# A minibinder on the strands and loops of TCTP

The surface this binder covers is a patch of beta strands edged by loops and short stretches of helix, where leucine and aromatic side chains lie among polar and charged ones. It belongs to a eukaryotic homolog of translationally controlled tumor protein (TCTP). All structures and binding effects here are model predictions, and experiments might show something different.

Target sequence: MLLYTDIITGDEMVSDAYPIQIVDDVIMEVDCQLVTKGATQVDIGANPSAEGGDDEGVEESGGEQVNNVVDSFRLQSTSFDKKSYLTYIKGYLKQIKAELAKSNPERIPAFEAGAQKFVKKVVGDFKNYDFYTGESMNPDGMIALLNFREDGVTPYFSLFKDGLKAVKL

Starting binder: GEEEVRAAAERLMRRIRRRTLVEKIQEFILEHEGNERALERMLDIVEESTILNHMNRHRLAVFIRRRLKPFQ

A model of the two together, with the target as the first chain:
């Protein structure tokens, strides 16, 4: 199993236990699923007046929906407006480019082209994106972007491939 | 005690209501796809909801916004 960590913060962001595809040579798209946390039974209509332990624990059987990737990697919700995102992403892309200059300078033209296309896509659909940091909430780190597939039910994250380091587990 | 049971029941009923609310909102959106005003009002309700969790607010807001796009 490959674990993908943020090269800036070391935060664990995603793994290949989730469906992954590469888009425009620079973006790792990771399909998520809304799941019920603590789901051990599905019929709330059955009388769940469980004996003895009937505090907040009873509700695990009818629990809240969470994003499985967010829950697994403890990703933290944050917010941006368009201006603050454009300021952030300029600094972030500069950091990744500096790392590429050391490790694989031949990659830089493809990275810049794909990144420009991706940022345009995000700005054009900005209201439909949610934003997440890694667990540390480090403001210099990667921001994973959450949107929904055309089916209206499948969430997916977009992460910069060049900002991730693969760790074999 | 009775207070603990009542509190547990109230938490359970809120969870049931959240599931039903999501389903009813989805039905409303599909039934009113040709009604820009109804969709805009529902979007405001979804975005201001204190009952929906963040994931459902985001999903439903995207669902509505995509259906509003043809009117804009």
């Amino acid at each position: 199993m490959l674990l993908y960590t943020d090269i800036i913060t070391g935060d664990e962001m995603v793994s290949d236990a989730y469906p992954i595809q590469i888009v425009d040579d620079v973006i790792m798209e990771v399909d998520c699923q809304l799941v019920t946390k603590g789901a051990t039974q599905v019929d709330i209509g059955a009388n769940p007046s469980a004996e003895g332990g009937d505090d907040e624990g009873v509700e695990e059987s009818g629990g809240e929906q969470v994003n499985n990737v967010v829950d697994s990697f403890r990703l933290q919700s944050t917010s941006f407006d368009k201006k603050s995102y454009l300021t952030y992403i300029k600094g972030y892309l500069k950091q990744i480019k500096a790392e590429l200059a050391k490790s694989n300078p031949e990659r830089i033209p493809a990275f810049e082209a794909g990144a420009q296309k991706f940022v345009k896509k995000v700005v054009g659909d900005f209201k439909n994106y949610d934003f997440y940091t890694g667990e540390s909430m480090n403001p210099d780190g990667m921001i994973a972007l959450l949107n929904f597939r055309e089916d209206g039910v499948t969430p997916y994250f977009s992460l910069f491939k060049d900002g991730l380091k693969a760790v074999k587990l | 005690g009775e207070e603990e049971v009542r509190a547990a029941a109230e938490r359970l009923m809120r969870r049931i209501r959240r599931r039903t609310l999501v389903e009813k909102i989805q039905e409303f959106i599909l039934e009113h796809e040709g009604n820009e005003r109804a969709l805009e009002r529902m979007l405001d309700i979804v975005e201001e909801s204190t009952i929906l969790n963040h994931m459902n607010r985001h999903r439903l807001a995207v669902f509505i916004r995509r259906r509003l796009k043809p009117f804009q």

The 72-residue binder meets the target mainly through its fourth helix, while its L12 and I16, in the first helix, rest against target I44. Each variant is made from the baseline, the best design so far, and compared with it. Edit positions always refer to the binder.

## The start of the fourth helix

What happens with L to M at position 12 and H to R at position 54?

Result: The pair is computed to be favorable and becomes the baseline. Binder H54 hydrogen-bonds to target D130, whereas arginine forms a salt bridge with it and also reaches target S77. Position 12 lets go of target I44, the pose shifts, and binder H58 loses its hydrogen bond to target D130. A longer polar side chain may suit position 54, though neither edit is tested alone.

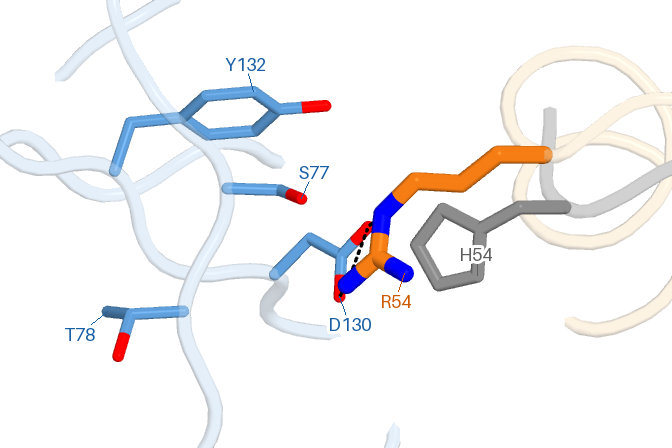
H to R at position 54 beside target S77, D130 and Y132, with the old side chain gray, the new one orange and target residues blue. In every panel, a dashed line is a polar contact in that particular model; the text follows the consensus of the predictions, so the two can differ.

What about two loop edits, G to D at position 34 and N to D at position 53?

Result: This variant comes out ahead in the prediction, and both edits are kept. Position 34 has no lasting contact either way. Binder N53 lies against target E64 and bonds to the backbone of target Q65, which the aspartate only grazes. In the shifted pose, binder N56 gains a hydrogen bond to target Q65. This trade does not clearly explain the gain.

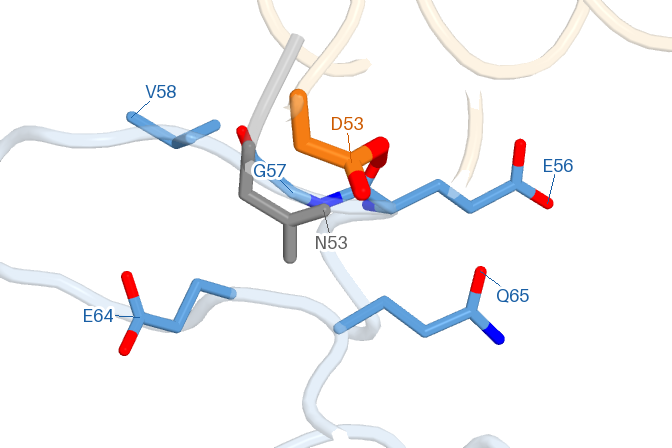
N to D at position 53, near target E64 and Q65.

## Along the fourth helix

How does the binder take V to L at position 22, D to S at position 53 and R to H at position 66?

Result: The edits are predicted to impair binding severely. No reliable pose emerges, so only the old contacts offer clues. Binder V22 has no steady contact and D53 very little, but R66 hydrogen-bonds to target N147 and the backbone of target F148 and R149. Histidine may be too short to do the same.

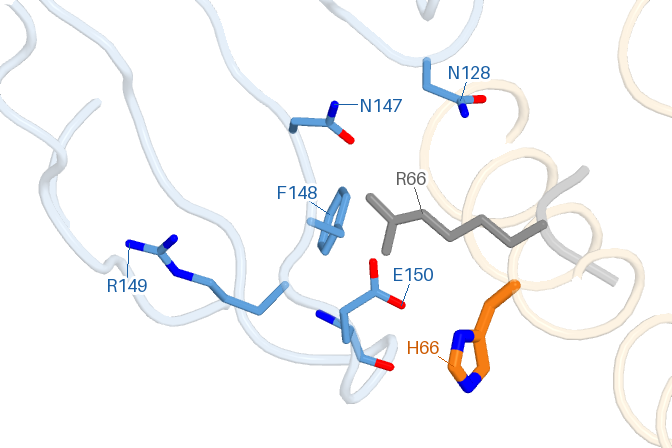
R to H at position 66, overlaid on the baseline pose by target N147, F148 and R149.

What follows from R to Q at position 11 and R to P at positions 54 and 59?

Result: The variant falls far behind in the prediction and cannot be placed with confidence. Binder R11 only brushes a target loop, but R54 pairs with target D130 and binder R59 leans on target F148. Prolines remove both side chains and, lacking a backbone NH, may also distort the helix.

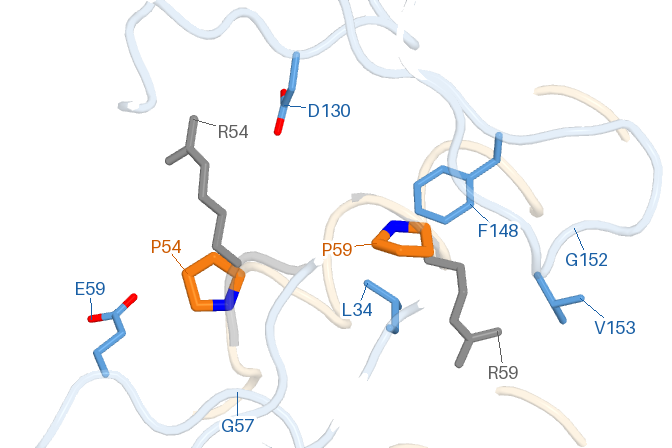
R to P at positions 54 and 59, overlaid on the baseline pose near target D130 and F148.

And R to Q at position 18, V to I at position 62 and R to V at position 66?

Result: This set is computed to be strongly unfavorable, with no dependable pose. In the baseline, binder R18 has no stable contact, while V62 sits against target N128 and F148. Isoleucine could crowd that spot, and valine at position 66 cannot supply arginine's side-chain hydrogen bonds.

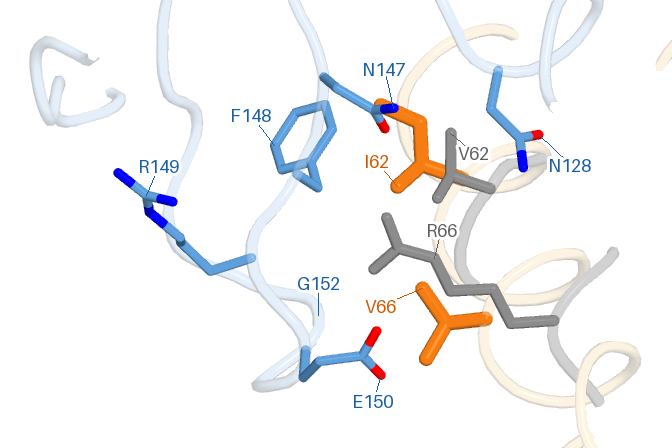
V to I at position 62 and R to V at position 66, overlaid on the baseline pose by target N128, N147 and F148.

## The target's acidic stretch and Q65

What comes of R to G at position 18, D to W at position 53 and R to Q at position 57?

Result: The combination is predicted to be highly deleterious. The tryptophan settles against target E64, the glycine skims target E60, and position 57 remains uninvolved. The binder shifts, and its N56 loses the hydrogen bond to target Q65. A bulky ring in the loop or a helix-loosening glycine could be responsible.

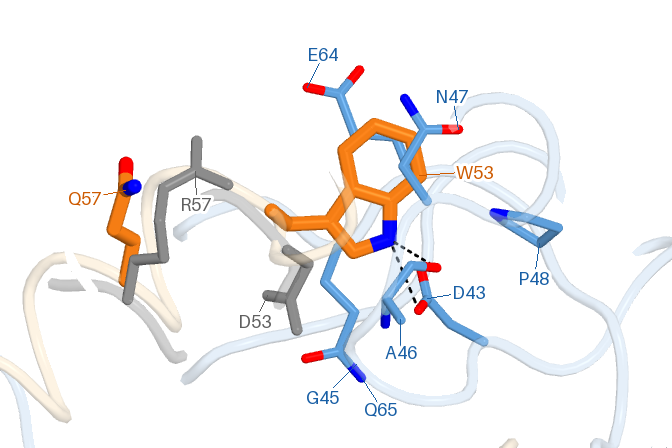
D to W at position 53 and R to Q at position 57, with target E64 and Q65 and the old binder overlaid on the new pose.

Where do R to H at position 11, R to M at position 14 and N to H at position 56 lead?

Result: They come out far behind in the prediction. Position 11 loses its faint touch on target G62 and G63, and position 14 has no steady partner before or after. Binder H56 rests on target Q65 without asparagine's hydrogen bond. These small changes do not readily explain so large a drop.

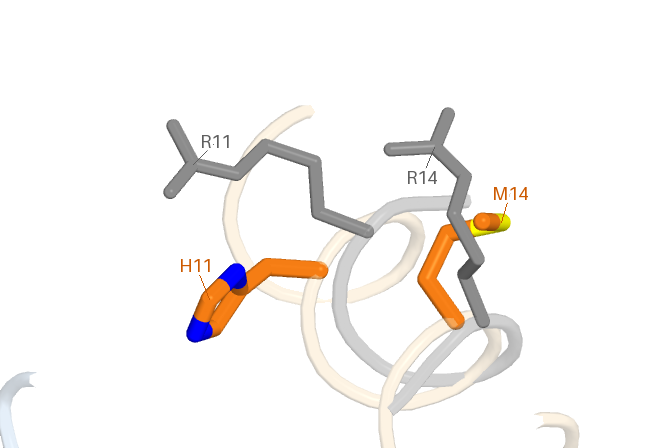
R to H at position 11 and R to M at position 14, with the old binder overlaid on the new pose and no target residue close enough to draw.

What is the effect of E to R at position 3, R to M at position 15 and L to P at position 21?

Result: Together they are predicted to improve binding greatly, giving a new baseline. None of the new residues holds a target contact, and binder R15's light touch on target G62 and G63 disappears. The pose moves, however. Binder Q26 gains a hydrogen bond to the backbone of target G152. Around target Q65, binder D53 bonds to its backbone and M55 packs against it, while N56 loses its hydrogen bond. The benefit looks indirect, perhaps from proline stiffening the loop after the first helix.

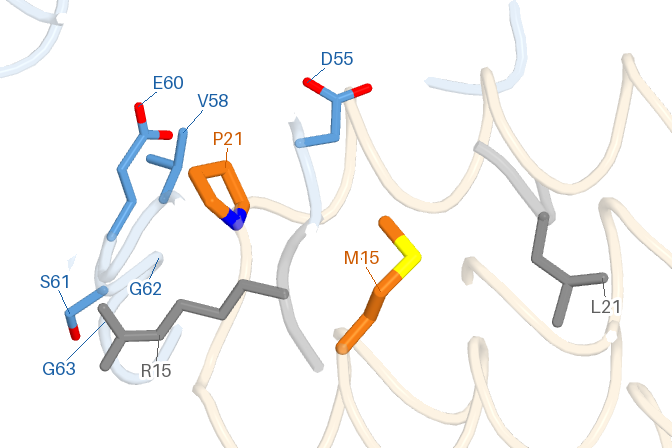
R to M at position 15 and L to P at position 21, with target D55, E60, G62 and G63.

## The patch around target F148 and its rim

How do D to Q at position 53 and H to F at position 58 fare?

Result: The pair is computed to be very unfavorable. Glutamine keeps the bond to target Q65's backbone. Phenylalanine still lies on target L146 and F148, but cannot make histidine's hydrogen bonds to target D130 and the backbone of N128. Binder M55 also loses contact with target Q65 and N67, although binder R54 gains hydrogen bonds to target S77 and Y132. Position 58 probably needs a ring that can bond as well as pack.

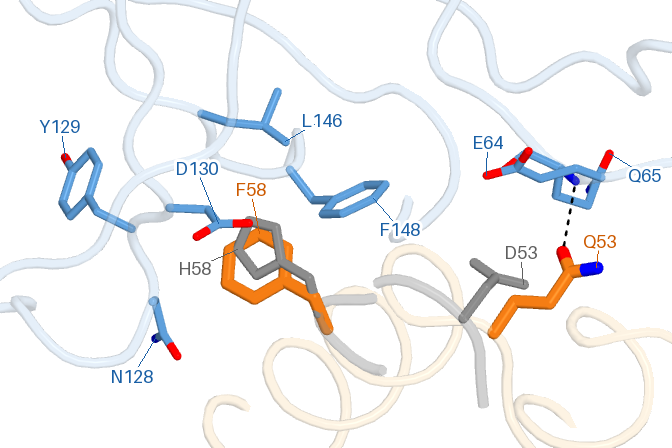
H to F at position 58 and D to Q at position 53, with target Q65, N128, D130 and F148.

What about R to E at position 19, D to E at position 53 and R to Q at position 65?

Result: Binding is predicted to be badly impaired, and the pose is uncertain. In the baseline, binder R19 grazes target E60 and G62, binder D53 touches target E64 and Q65, and binder R65 hydrogen-bonds to target N128 and the backbone of K127. The glutamates may be repelled by their acidic neighbors, and glutamine may lack arginine's reach.

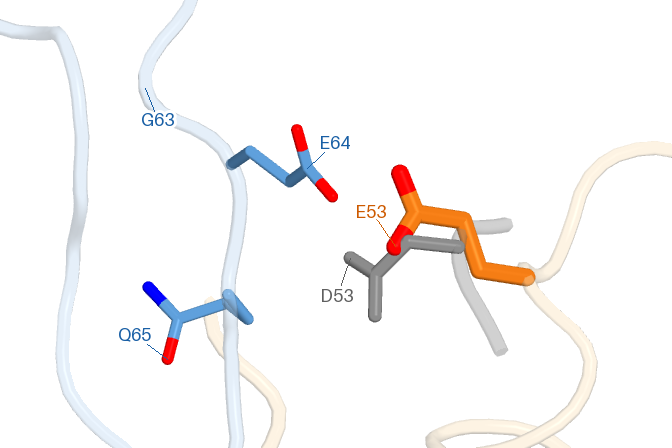
D to E at position 53, beside target G63, E64 and Q65.

What do M to I at position 55 and H to V at position 58 do?

Result: They are predicted to be strongly deleterious, leaving no trustworthy pose. Binder M55 spreads across target L34, Q65, N67 and L146, a fit that branched isoleucine may not copy. Valine gives up both the ring and the side-chain hydrogen bonds of binder H58.

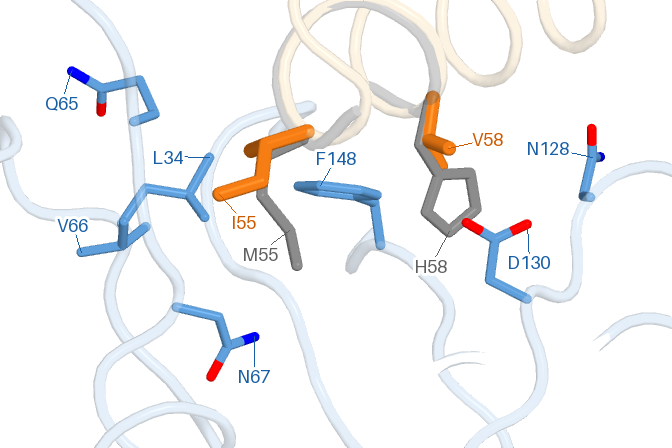
M to I at position 55 and H to V at position 58, overlaid on the baseline pose by target L34, N67, D130 and F148.

How about R to E at position 19, R to Q at position 54 and R to F at position 66?

Result: The prediction puts this variant far behind, without a reliable placement. The edits remove the charge that pairs with target D130 and the donors that bond to target N147, F148 and R149. This again points toward position 66, though the glutamate near target E60 may contribute.

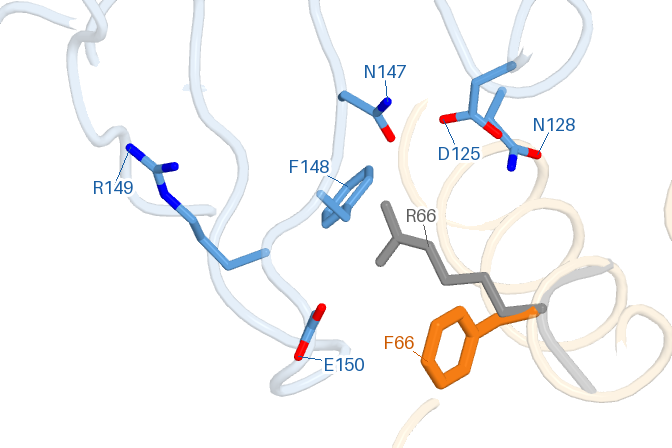
R to F at position 66, overlaid on the baseline pose near target N147, F148 and R149.

What happens with R to K at position 11, K to Y at position 24 and V to G at position 62?

Result: The trio is computed to be highly unfavorable, and its pose is unresolved. Binder R11 has no steady contact in this baseline, and K24 only skims target D55. The likelier cause is glycine, which removes valine's packing on target N128 and F148 and tends to weaken helices.

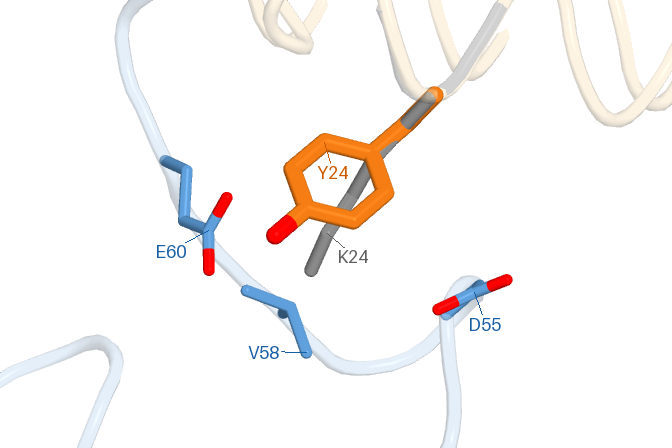
K to Y at position 24, overlaid on the baseline pose by target D55, V58 and E60.

## The first and fourth helices

How does the first helix respond to R to P at position 14 and R to N at position 18?

Result: The pair is predicted to be about neutral, so the baseline stays. Position 14 remains out of steady contact, position 18 loses a glancing touch on target E56 and E60, and binder F63 comes off target G152. That even proline is tolerated suggests this stretch contributes little directly.

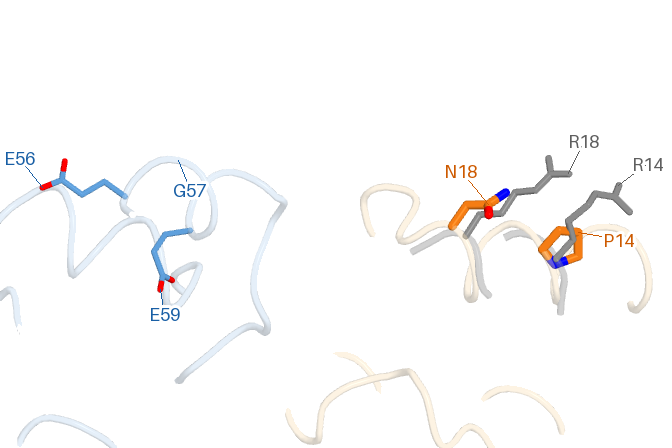
R to P at position 14 and R to N at position 18, with target E56, G57 and E59.

What follows from R to K at position 11 and R to N at positions 14 and 59?

Result: These edits are predicted to impair binding sharply, and no convincing pose is found. Of the three arginines, only binder R59 holds the target, lying on its F148 and bonding to its G152 backbone. Asparagine is probably too short to do both.

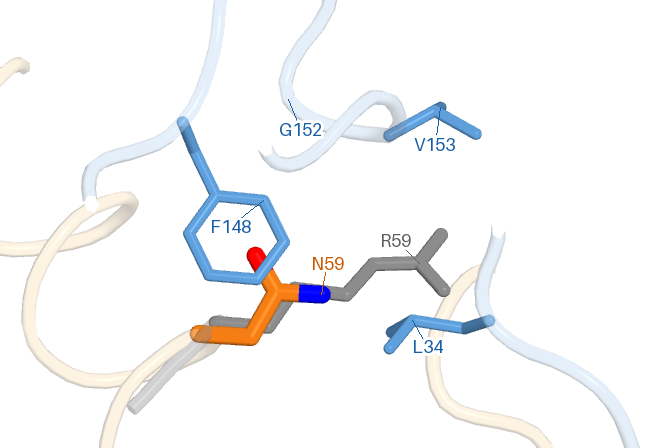
R to N at position 59, overlaid on the baseline pose near target F148, G152 and V153.

What comes of R to E at position 3 and R to Q at position 54?

Result: The variant comes out roughly level in the prediction and is not carried forward. Position 3 has no lasting contact with either charge. Glutamine at position 54 trades the salt bridge to target D130 for hydrogen bonds to target S77 and Y132. Unless the edits offset each other, that salt bridge appears replaceable.

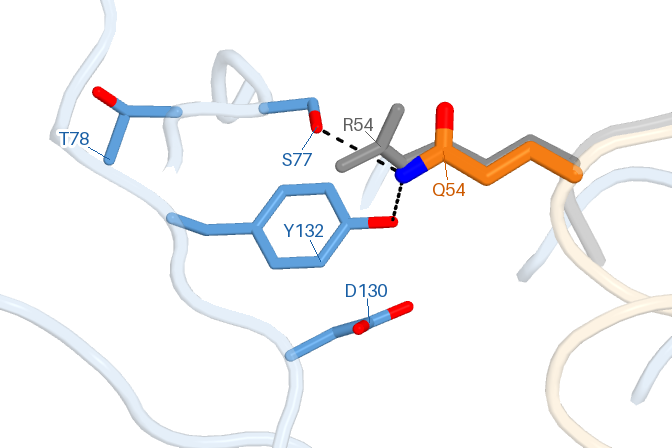
R to Q at position 54, beside target S77, D130 and Y132.

## The whole interface

The best design carries L to M at position 12, H to R at position 54, G to D at position 34, N to D at position 53, E to R at position 3, R to M at position 15 and L to P at position 21. It comes out far ahead of the start in the prediction, with a confidently modelled interface.

Final binder: GEREVRAAAERMMRMIRRRTPVEKIQEFILEHEDNERALERMLDIVEESTILDRMNRHRLAVFIRRRLKPFQ

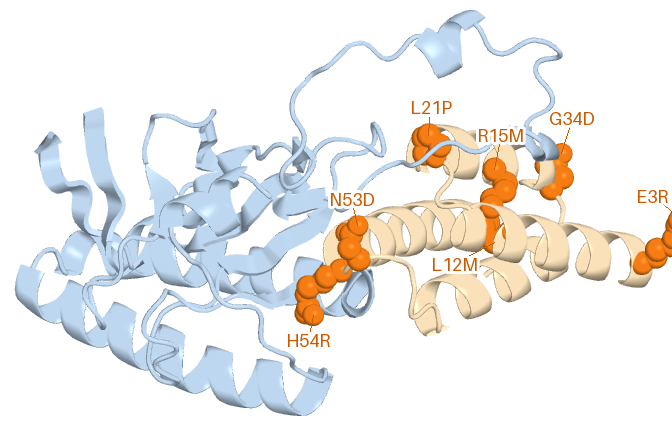
The final complex, with the target pale blue, the binder pale orange and side chains that differ from the start as orange spheres.

The predictions favor an intact fourth helix lying across target L146 and F148. On the binder, that means a flexible hydrophobic methionine at position 55, a ring that hydrogen-bonds at 58, a compact valine at 62, and arginines at 59, 65 and 66 long enough to reach the target's backbone. Position 54 appears to accept either arginine or glutamine. At the rim, binder D53 and Q26 add bonds to the backbone of target Q65 and G152.

Because edits always come in groups, these preferences are inferences. The predictions argue against proline or glycine in the fourth helix, against removing hydrogen-bonding groups at positions 58 and 66, and more tentatively against glutamate at position 19, near target E60. They favor keeping the fourth helix's contacts while exploring the first helix and the loop after it, where edits may change how the whole binder sits.